# Substitutions in an antibody Fv directed at a helix-turn-helix regulator

The target was a helix-turn-helix transcriptional regulator from Eubacteriales, or possibly one domain of it: MFPHIRSLREDRDLTQQQLADYLHISQATYSRYENGEMNIPNLTLKRLALFYNVSIDYLLEEEEDKT

The starting binder was an antibody Fv: VH: EVKLEESGGGLVQPGGSMKLSCATSGFTLSDYWIDWVRQSPEKGLEWVAEILTESLKYATYYAESVKGRFTISRDDSKRRVYLQMNTLRAEDTGIYYCTGQEPNQPAFLYWGQGTLVTVSA VL: DVVMTQTPLSLPVSLGNQASISCRSSQSLEEEGVDTYLHWYLQKPGQSPKLLIYKVSNRFSGVPDRFSGSGSGTDFTLKISRVEAEDLGVYFCSQGTLFPETFGSGTKLEIK

Predicted structure:
Amino acid sequence: MFPHIRSLREDRDLTQQQLADYLHISQATYSRYENGEMNIPNLTLKRLALFYNVSIDYLLEEEEDKT
Amino acid sequence: EVKLEESGGGLVQPGGSMKLSCATSGFTLSDYWIDWVRQSPEKGLEWVAEILTESLKYATYYAESVKGRFTISRDDSKRRVYLQMNTLRAEDTGIYYCTGQEPNQPAFLYWGQGTLVTVSA
Amino acid sequence: DVVMTQTPLSLPVSLGNQASISCRSSQSLEEEGVDTYLHWYLQKPGQSPKLLIYKVSNRFSGVPDRFSGSGSGTDFTLKISRVEAEDLGVYFCSQGTLFPETFGSGTKLEIK
């Protein structure tokens, strides 16, 4: 799960569909990326970094699960 | 002629530090995404780090195995790229290659000759 | 991470014969909004890897046309139609479609 990708979108009041449109993909595919259900395409990460004006490392910081 | 020439490798003890340098010529470094890729007999070829161009704010990212320990940087005016490696482990042993990618075309297009890093266990 | 599985790991072949190397990914490399960045590299003895084939089937500059790549989804193949002595070395596939970029384990081509 990539919490910064989700929070960047939510903090700007953007829908998953709006990000999907920007990236030229389906909303279902965007949702899988945001939820960490599949690997994020290399170039998609770079497009997101440009869109949000953040580092790629910031996008990829994961939330640690605690048991 | 495109050339990438790595230097700075050698023998280091676990927990030590080392800085690799990559001198480039024959292409406009500032137009290229630059990656470090390492090679070992046990793990084969392994992507390590990437630094993007100025237009993408020199964004960096790292393989999970090196995150927090390694820092990639570039100096386009000197035509050089660097890899600072801290808290080295035996698993970091290998030949380190400096590589070039064209923006938006993820492929390791240009490769240097490599520099050997040995972390004694 | 996407695991790239190459077969065979060692491939002895007679000069002039065809060689075929398989590369399979643990996840489809055909993704929405991006090209399929499946590549092949050759590492000759004592040298660094060099790009042979990019984006599945495109020969890099200077690569002889006896090299060809094909495939889709998770299954990709490199073929050498008439193996020459200069072709010996280790062949790697890689993928750049998905983050992070990953490599296959390599196939050592040996002249019989």

The site centred on the target's N39–P41 loop and the following helix, which carries N42, L43, K46, R47 and L50. It extended to I25, S26 and T29 on one flank and I56 on the other. Binder residues are prefixed HC (heavy chain) or LC (light chain) and numbered sequentially along each chain; unprefixed residues belong to the target.

All structures and binding outcomes described here were computed, and none came from an assay. Each mutant was made from, and compared with, the best design so far, termed the incumbent.

## The loops facing P41 and L43

The first substitution, LC V34→E, replaced a CDR-L1 valine that lay against P41. The predicted binding outlook was positive, and the mutant became the incumbent. The glutamate still touched P41, reached L43 and formed a salt bridge with R47, while LC E32 lost contact with I25. Pairing an acid with the nearby arginine was a plausible source of the gain.

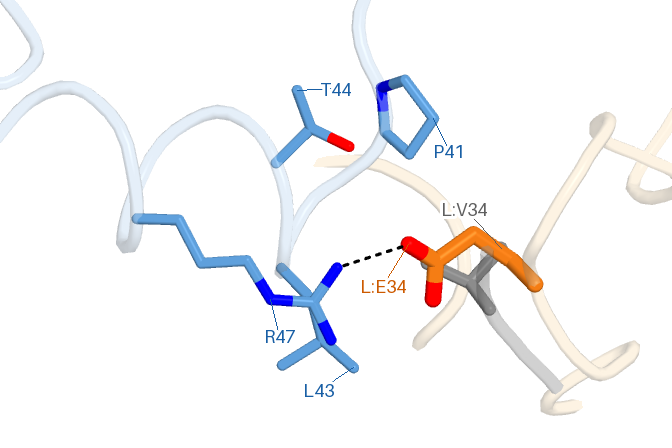
LC V34→E, with the old side chain in gray, the new one in orange and target residues P41, L43, T44 and R47 in blue. These views use one predicted model apiece and draw its polar contacts as dashes; the discussion ignores those that don't recur across predictions.

HC P106→W changed a CDR-H3 proline that rested on L43. Predicted affinity worsened sharply, and the proline was retained. No reliable bound arrangement emerged, so it could only be inferred that the indole was too bulky or that the loop depended on proline's rigidity.

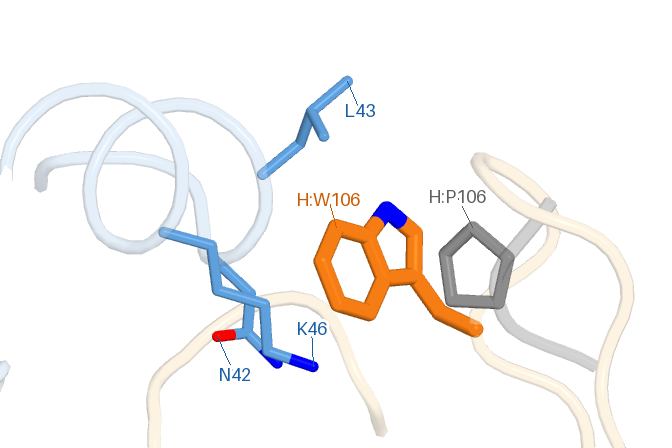
HC P106→W with target residues N42, L43 and K46.

LC L98→I altered a CDR-L3 leucine that only grazed N39, I40, P41 and N42. In its presence, modelled binding appeared diminished, and the incumbent stood. Isoleucine made the same marginal contacts, which left the decline unexplained.

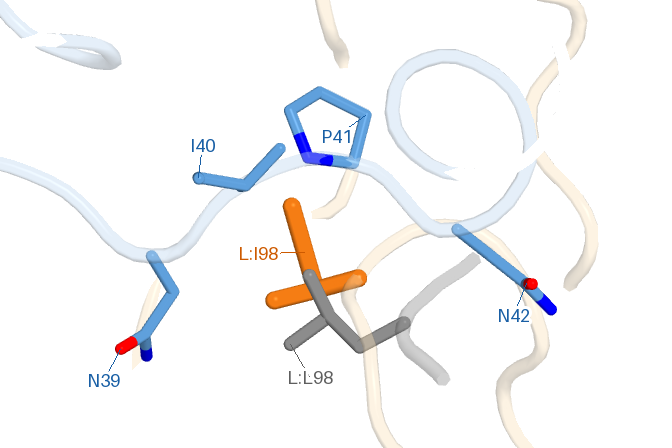
LC L98→I beside target residues N39 to N42.

LC E31→M removed the charge from a CDR-L1 residue in contact with P41. When this change was made, predicted binding stayed about level, and it was not adopted. Methionine also lay against P41, although LC E34 lost touch with L43. The P41 contact apparently did not require a carboxylate.

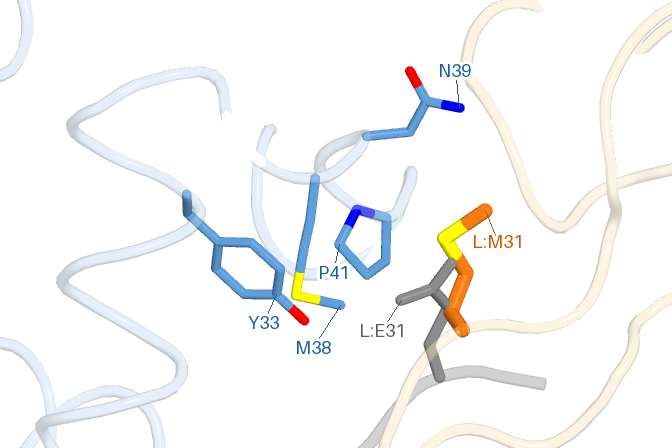
LC E31→M with target residues Y33, M38, N39 and P41.

LC Y37→A truncated a CDR-L1 tyrosine that leaned on L43. The mutant was expected to bind less tightly than the incumbent and was discarded. Alanine made no consistent contact, and LC E34 no longer packed against P41 or L43. The ring probably both covered the target leucine and supported its own loop.

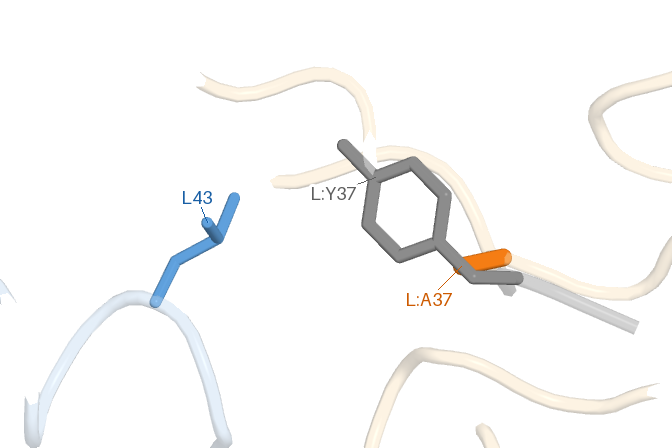
LC Y37→A with target residue L43.

HC N104→I replaced a CDR-H3 asparagine at the fringe of L43 and R47. In the prediction it looked like a far worse binder than the incumbent, and asparagine stayed. The complex could not be modelled with confidence, leaving no contacts to interpret; a branched, nonpolar side chain may have disturbed the loop's conformation.

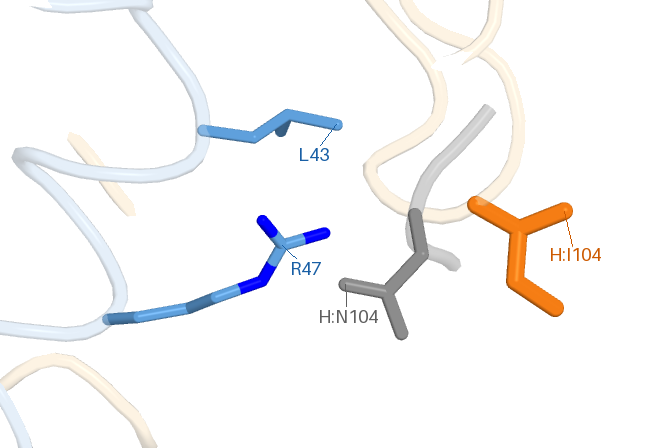
HC N104→I with target residues L43 and R47.

## Light-chain positions along the N42 helix

LC F99→L exchanged a CDR-L3 phenylalanine that, in the incumbent, touched N42, K46 and I56. The computed outlook for binding was favorable, and the substitution was carried forward. Leucine settled against N42 and L45. Elsewhere, HC L52 gained contact with K46, HC Y61 traded packing on K46 for L60, and LC E32 regained I25 but lost a hydrogen bond to S26. A close approach between two acids, HC E64 and the target's D57, also disappeared. The smaller hydrophobic residue may have let the whole interface seat more comfortably.

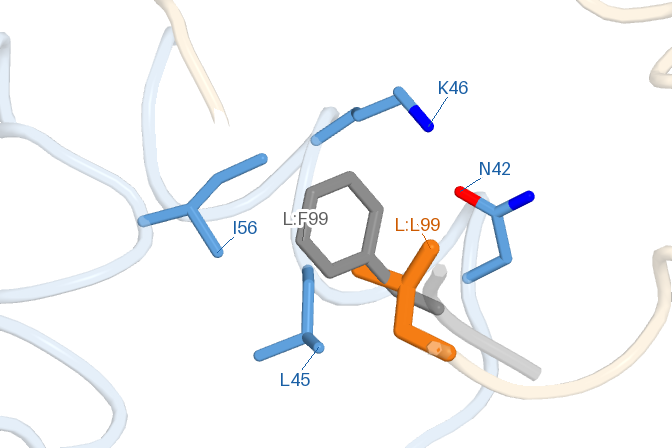
LC F99→L among target residues N42, L45, K46 and I56.

LC Y37→W enlarged the aromatic residue lying on L43. Predicted affinity was roughly maintained, and the incumbent was unchanged. Tryptophan kept the L43 contact, while HC Y61 lost L60. The larger ring found no new partner, which probably explained the lack of benefit.

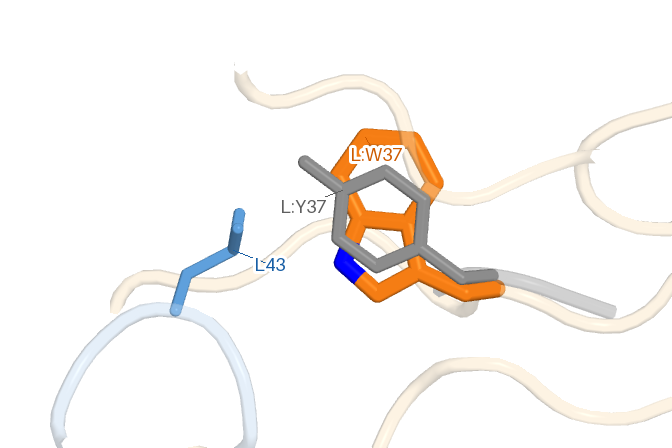
LC Y37→W with target residue L43.

LC Y37→F removed only the hydroxyl from the same tyrosine over L43. With phenylalanine present, modelled binding appeared enhanced, and this mutant became the incumbent. The ring still met L43 and HC Y61 again lost L60, just as with tryptophan, so the contacts did not account for the gain. A compact, wholly nonpolar ring may have suited the leucine better than either ring bearing a polar group.

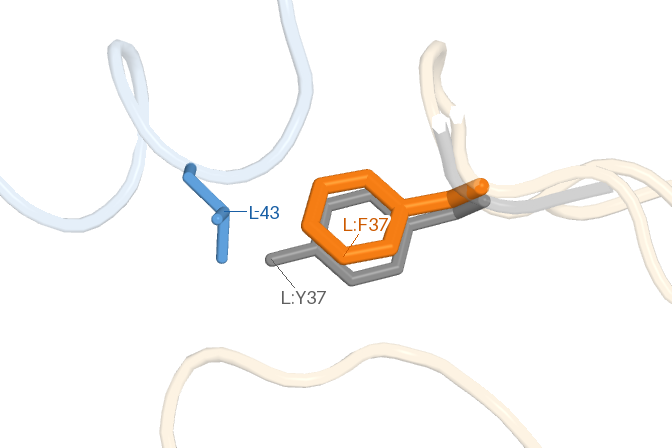
LC Y37→F with target residue L43.

LC F37→A then took away the phenyl ring that covered L43. Once this substitution was made, predicted binding went down, and phenylalanine was kept. Alanine again had no stable contact with the target. No other contacts were lost this time, strengthening the inference that the ring's own packing mattered.

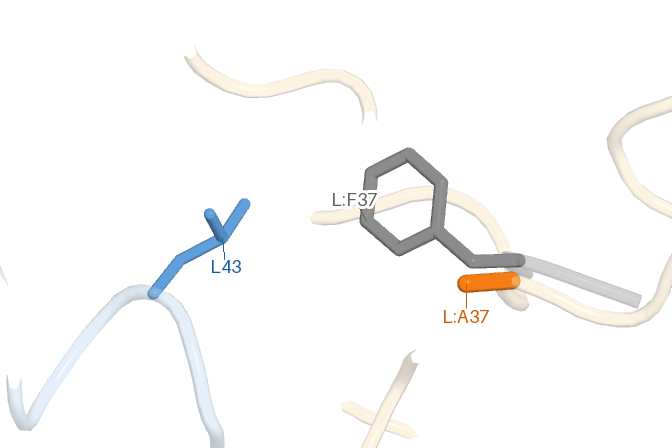
LC F37→A with target residue L43.

LC L99→S put a small polar residue in place of the leucine, which now contacted N42 and I56. The mutant was predicted to bind much less tightly than the incumbent and was set aside. Position LC 99 instead made backbone-mediated hydrogen bonds with N39 and I40, and LC E32 recovered its bond to S26. These polar interactions apparently could not compensate for the lost nonpolar packing.

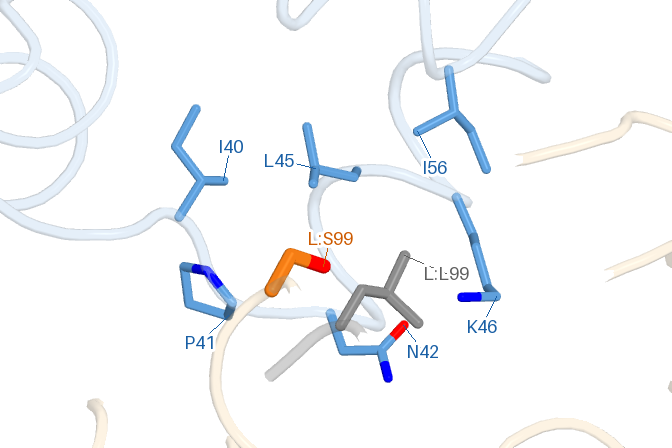
LC L99→S among target residues I40, P41, N42, L45, K46 and I56.

## CDR-H2 and the other loops around the helix

One mutant combined HC L56→G with LC G96→F. The CDR-H2 leucine had rested on L50, and the CDR-L3 glycine had made a backbone hydrogen bond to N42. As modelled, the pair looked like a worse binder than the incumbent, and neither change was kept. HC G56 scarcely reached L50, LC F96 preserved the backbone bond without adding contacts, and HC K67 lost its packing against D57. Uncovering L50 was a plausible cost, but neither substitution was tested alone.

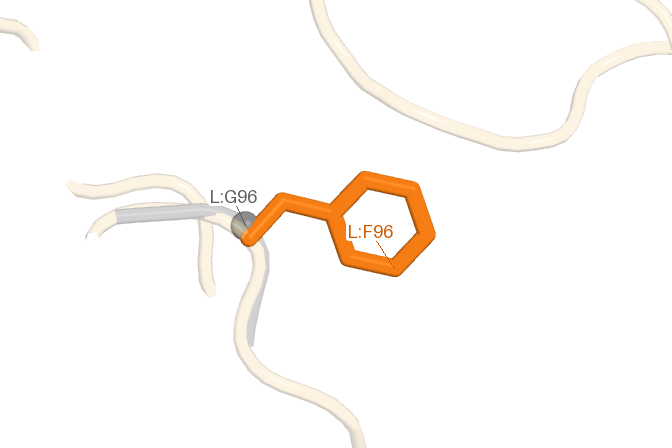
LC G96→F, with no target residue near enough to be drawn.

HC L52→Y and LC L99→D together replaced two leucines, the first touching K46 and the second N42 and I56. The predicted binding outlook was strongly negative, and the incumbent remained. No dependable binding geometry was obtained. A charge beside I56 would plausibly be unfavorable, consistent with the serine result, although the bulky tyrosine could also have been responsible.

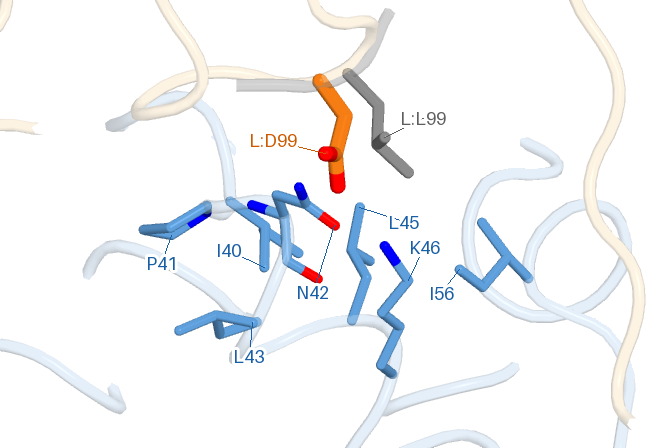
LC L99→D laid onto the earlier design's pose, with target residues I40 to L43, L45, K46 and I56.

LC E31→A shortened the glutamate that lay on P41. Computed affinity was essentially maintained, and the substitution was not carried forward. Alanine still touched P41, supporting the view that this position was tolerant. The salt bridge between LC E34 and R47 disappeared without evident penalty, a caution against crediting that bridge alone for the earlier gain.

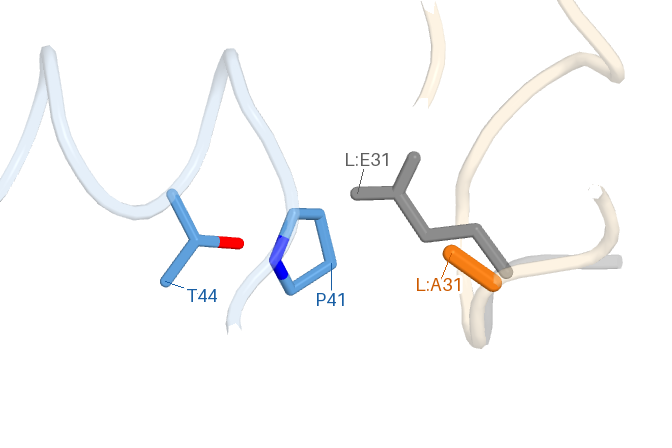
LC E31→A with target residues P41 and T44.

HC L52→V was paired with LC L98→Y; in the incumbent, these leucines contacted K46 and N39, respectively. In the presence of both, predicted binding appeared enhanced, and the double mutant became the incumbent. The tyrosine spread across N39, I40 and P41. The valine only brushed K46, which HC L56 now contacted, and HC K67 lost its packing against D57. Broader coverage of the target loop by a flat ring was a reasonable explanation, but the two contributions were not separated.

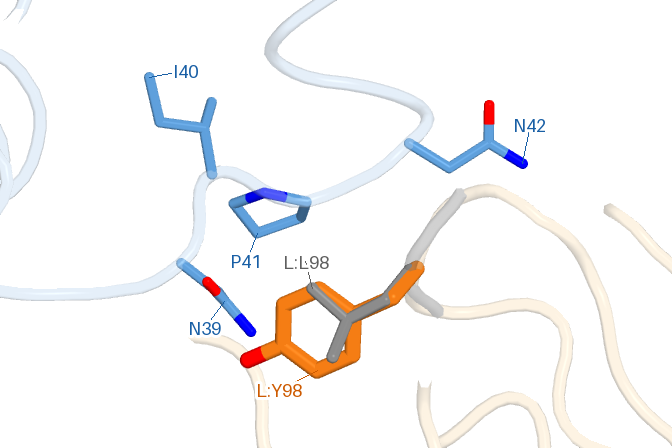
LC L98→Y beside target residues N39 to N42.

HC P106→V replaced the proline on L43 with a nonpolar residue of similar size. When it was introduced, predicted binding went down, and the incumbent stood. Valine still met L43, but HC L56 lost K46. Since both valine and tryptophan fared worse, proline's constraint on the backbone may have mattered beyond its size.

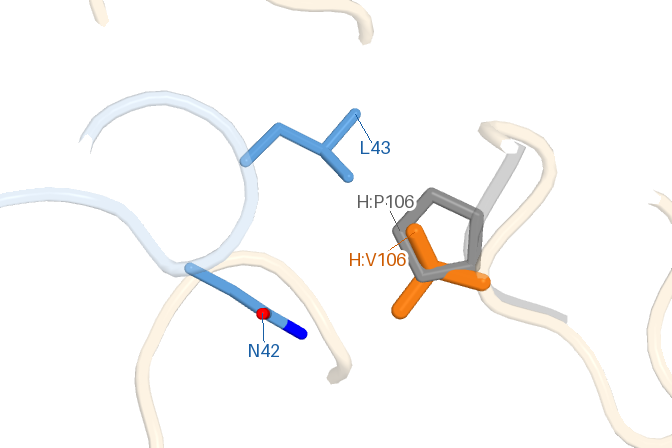
HC P106→V with target residues N42 and L43.

## The assembled interface

The best design carried HC L52→V with LC V34→E, LC Y37→F, LC L98→Y and LC F99→L, and was predicted to bind far better than the starting Fv, with a confidently modelled interface.

Its sequences were: VH: EVKLEESGGGLVQPGGSMKLSCATSGFTLSDYWIDWVRQSPEKGLEWVAEIVTESLKYATYYAESVKGRFTISRDDSKRRVYLQMNTLRAEDTGIYYCTGQEPNQPAFLYWGQGTLVTVSA VL: DVVMTQTPLSLPVSLGNQASISCRSSQSLEEEGEDTFLHWYLQKPGQSPKLLIYKVSNRFSGVPDRFSGSGSGTDFTLKISRVEAEDLGVYFCSQGTYLPETFGSGTKLEIK

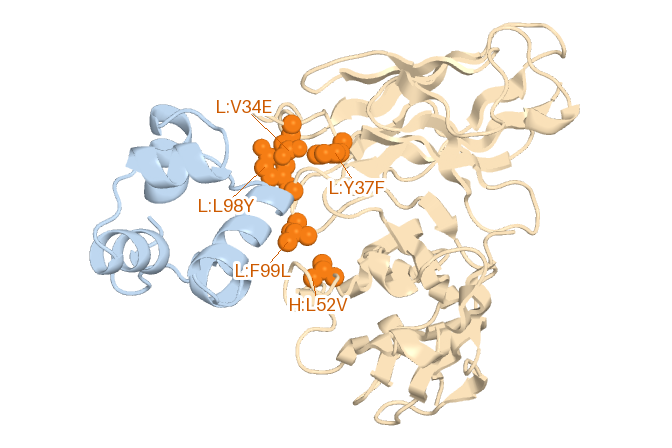
The whole final complex, with the target in pale blue, the binder in pale orange and side chains that differ from the start as orange spheres.

The predictions favored a nonpolar enclosure for L43, formed by HC W33, proline at HC 106 and an aromatic ring at LC 37, preferably phenylalanine. They also favored a medium aliphatic side chain at LC 99 against N42, glutamate at LC 34 near R47, and tyrosine at LC 98 across the N39–P41 loop, at least when accompanied by valine at HC 52. LC 31 tolerated both methionine and alanine.

Other modelled contacts were never tested in isolation. HC L56 covered K46 and L50, HC Y61 lay on K46 and I56, and salt bridges joined HC E50 to K46 and HC K67 to D57. LC G96 and LC T97 held N42 through backbone hydrogen bonds, while LC E32 bonded to S26 and T29.

The predictions argued against alanine at LC 37, a small polar residue at LC 99, isoleucine at LC 98 or HC 104, and valine or tryptophan at HC 106. They likewise disfavored HC L56→G combined with LC G96→F, and HC L52→Y combined with LC L99→D. Overall, they favored well-fitted packing around P41, N42 and L43 over added bulk or additional hydrogen bonds alone.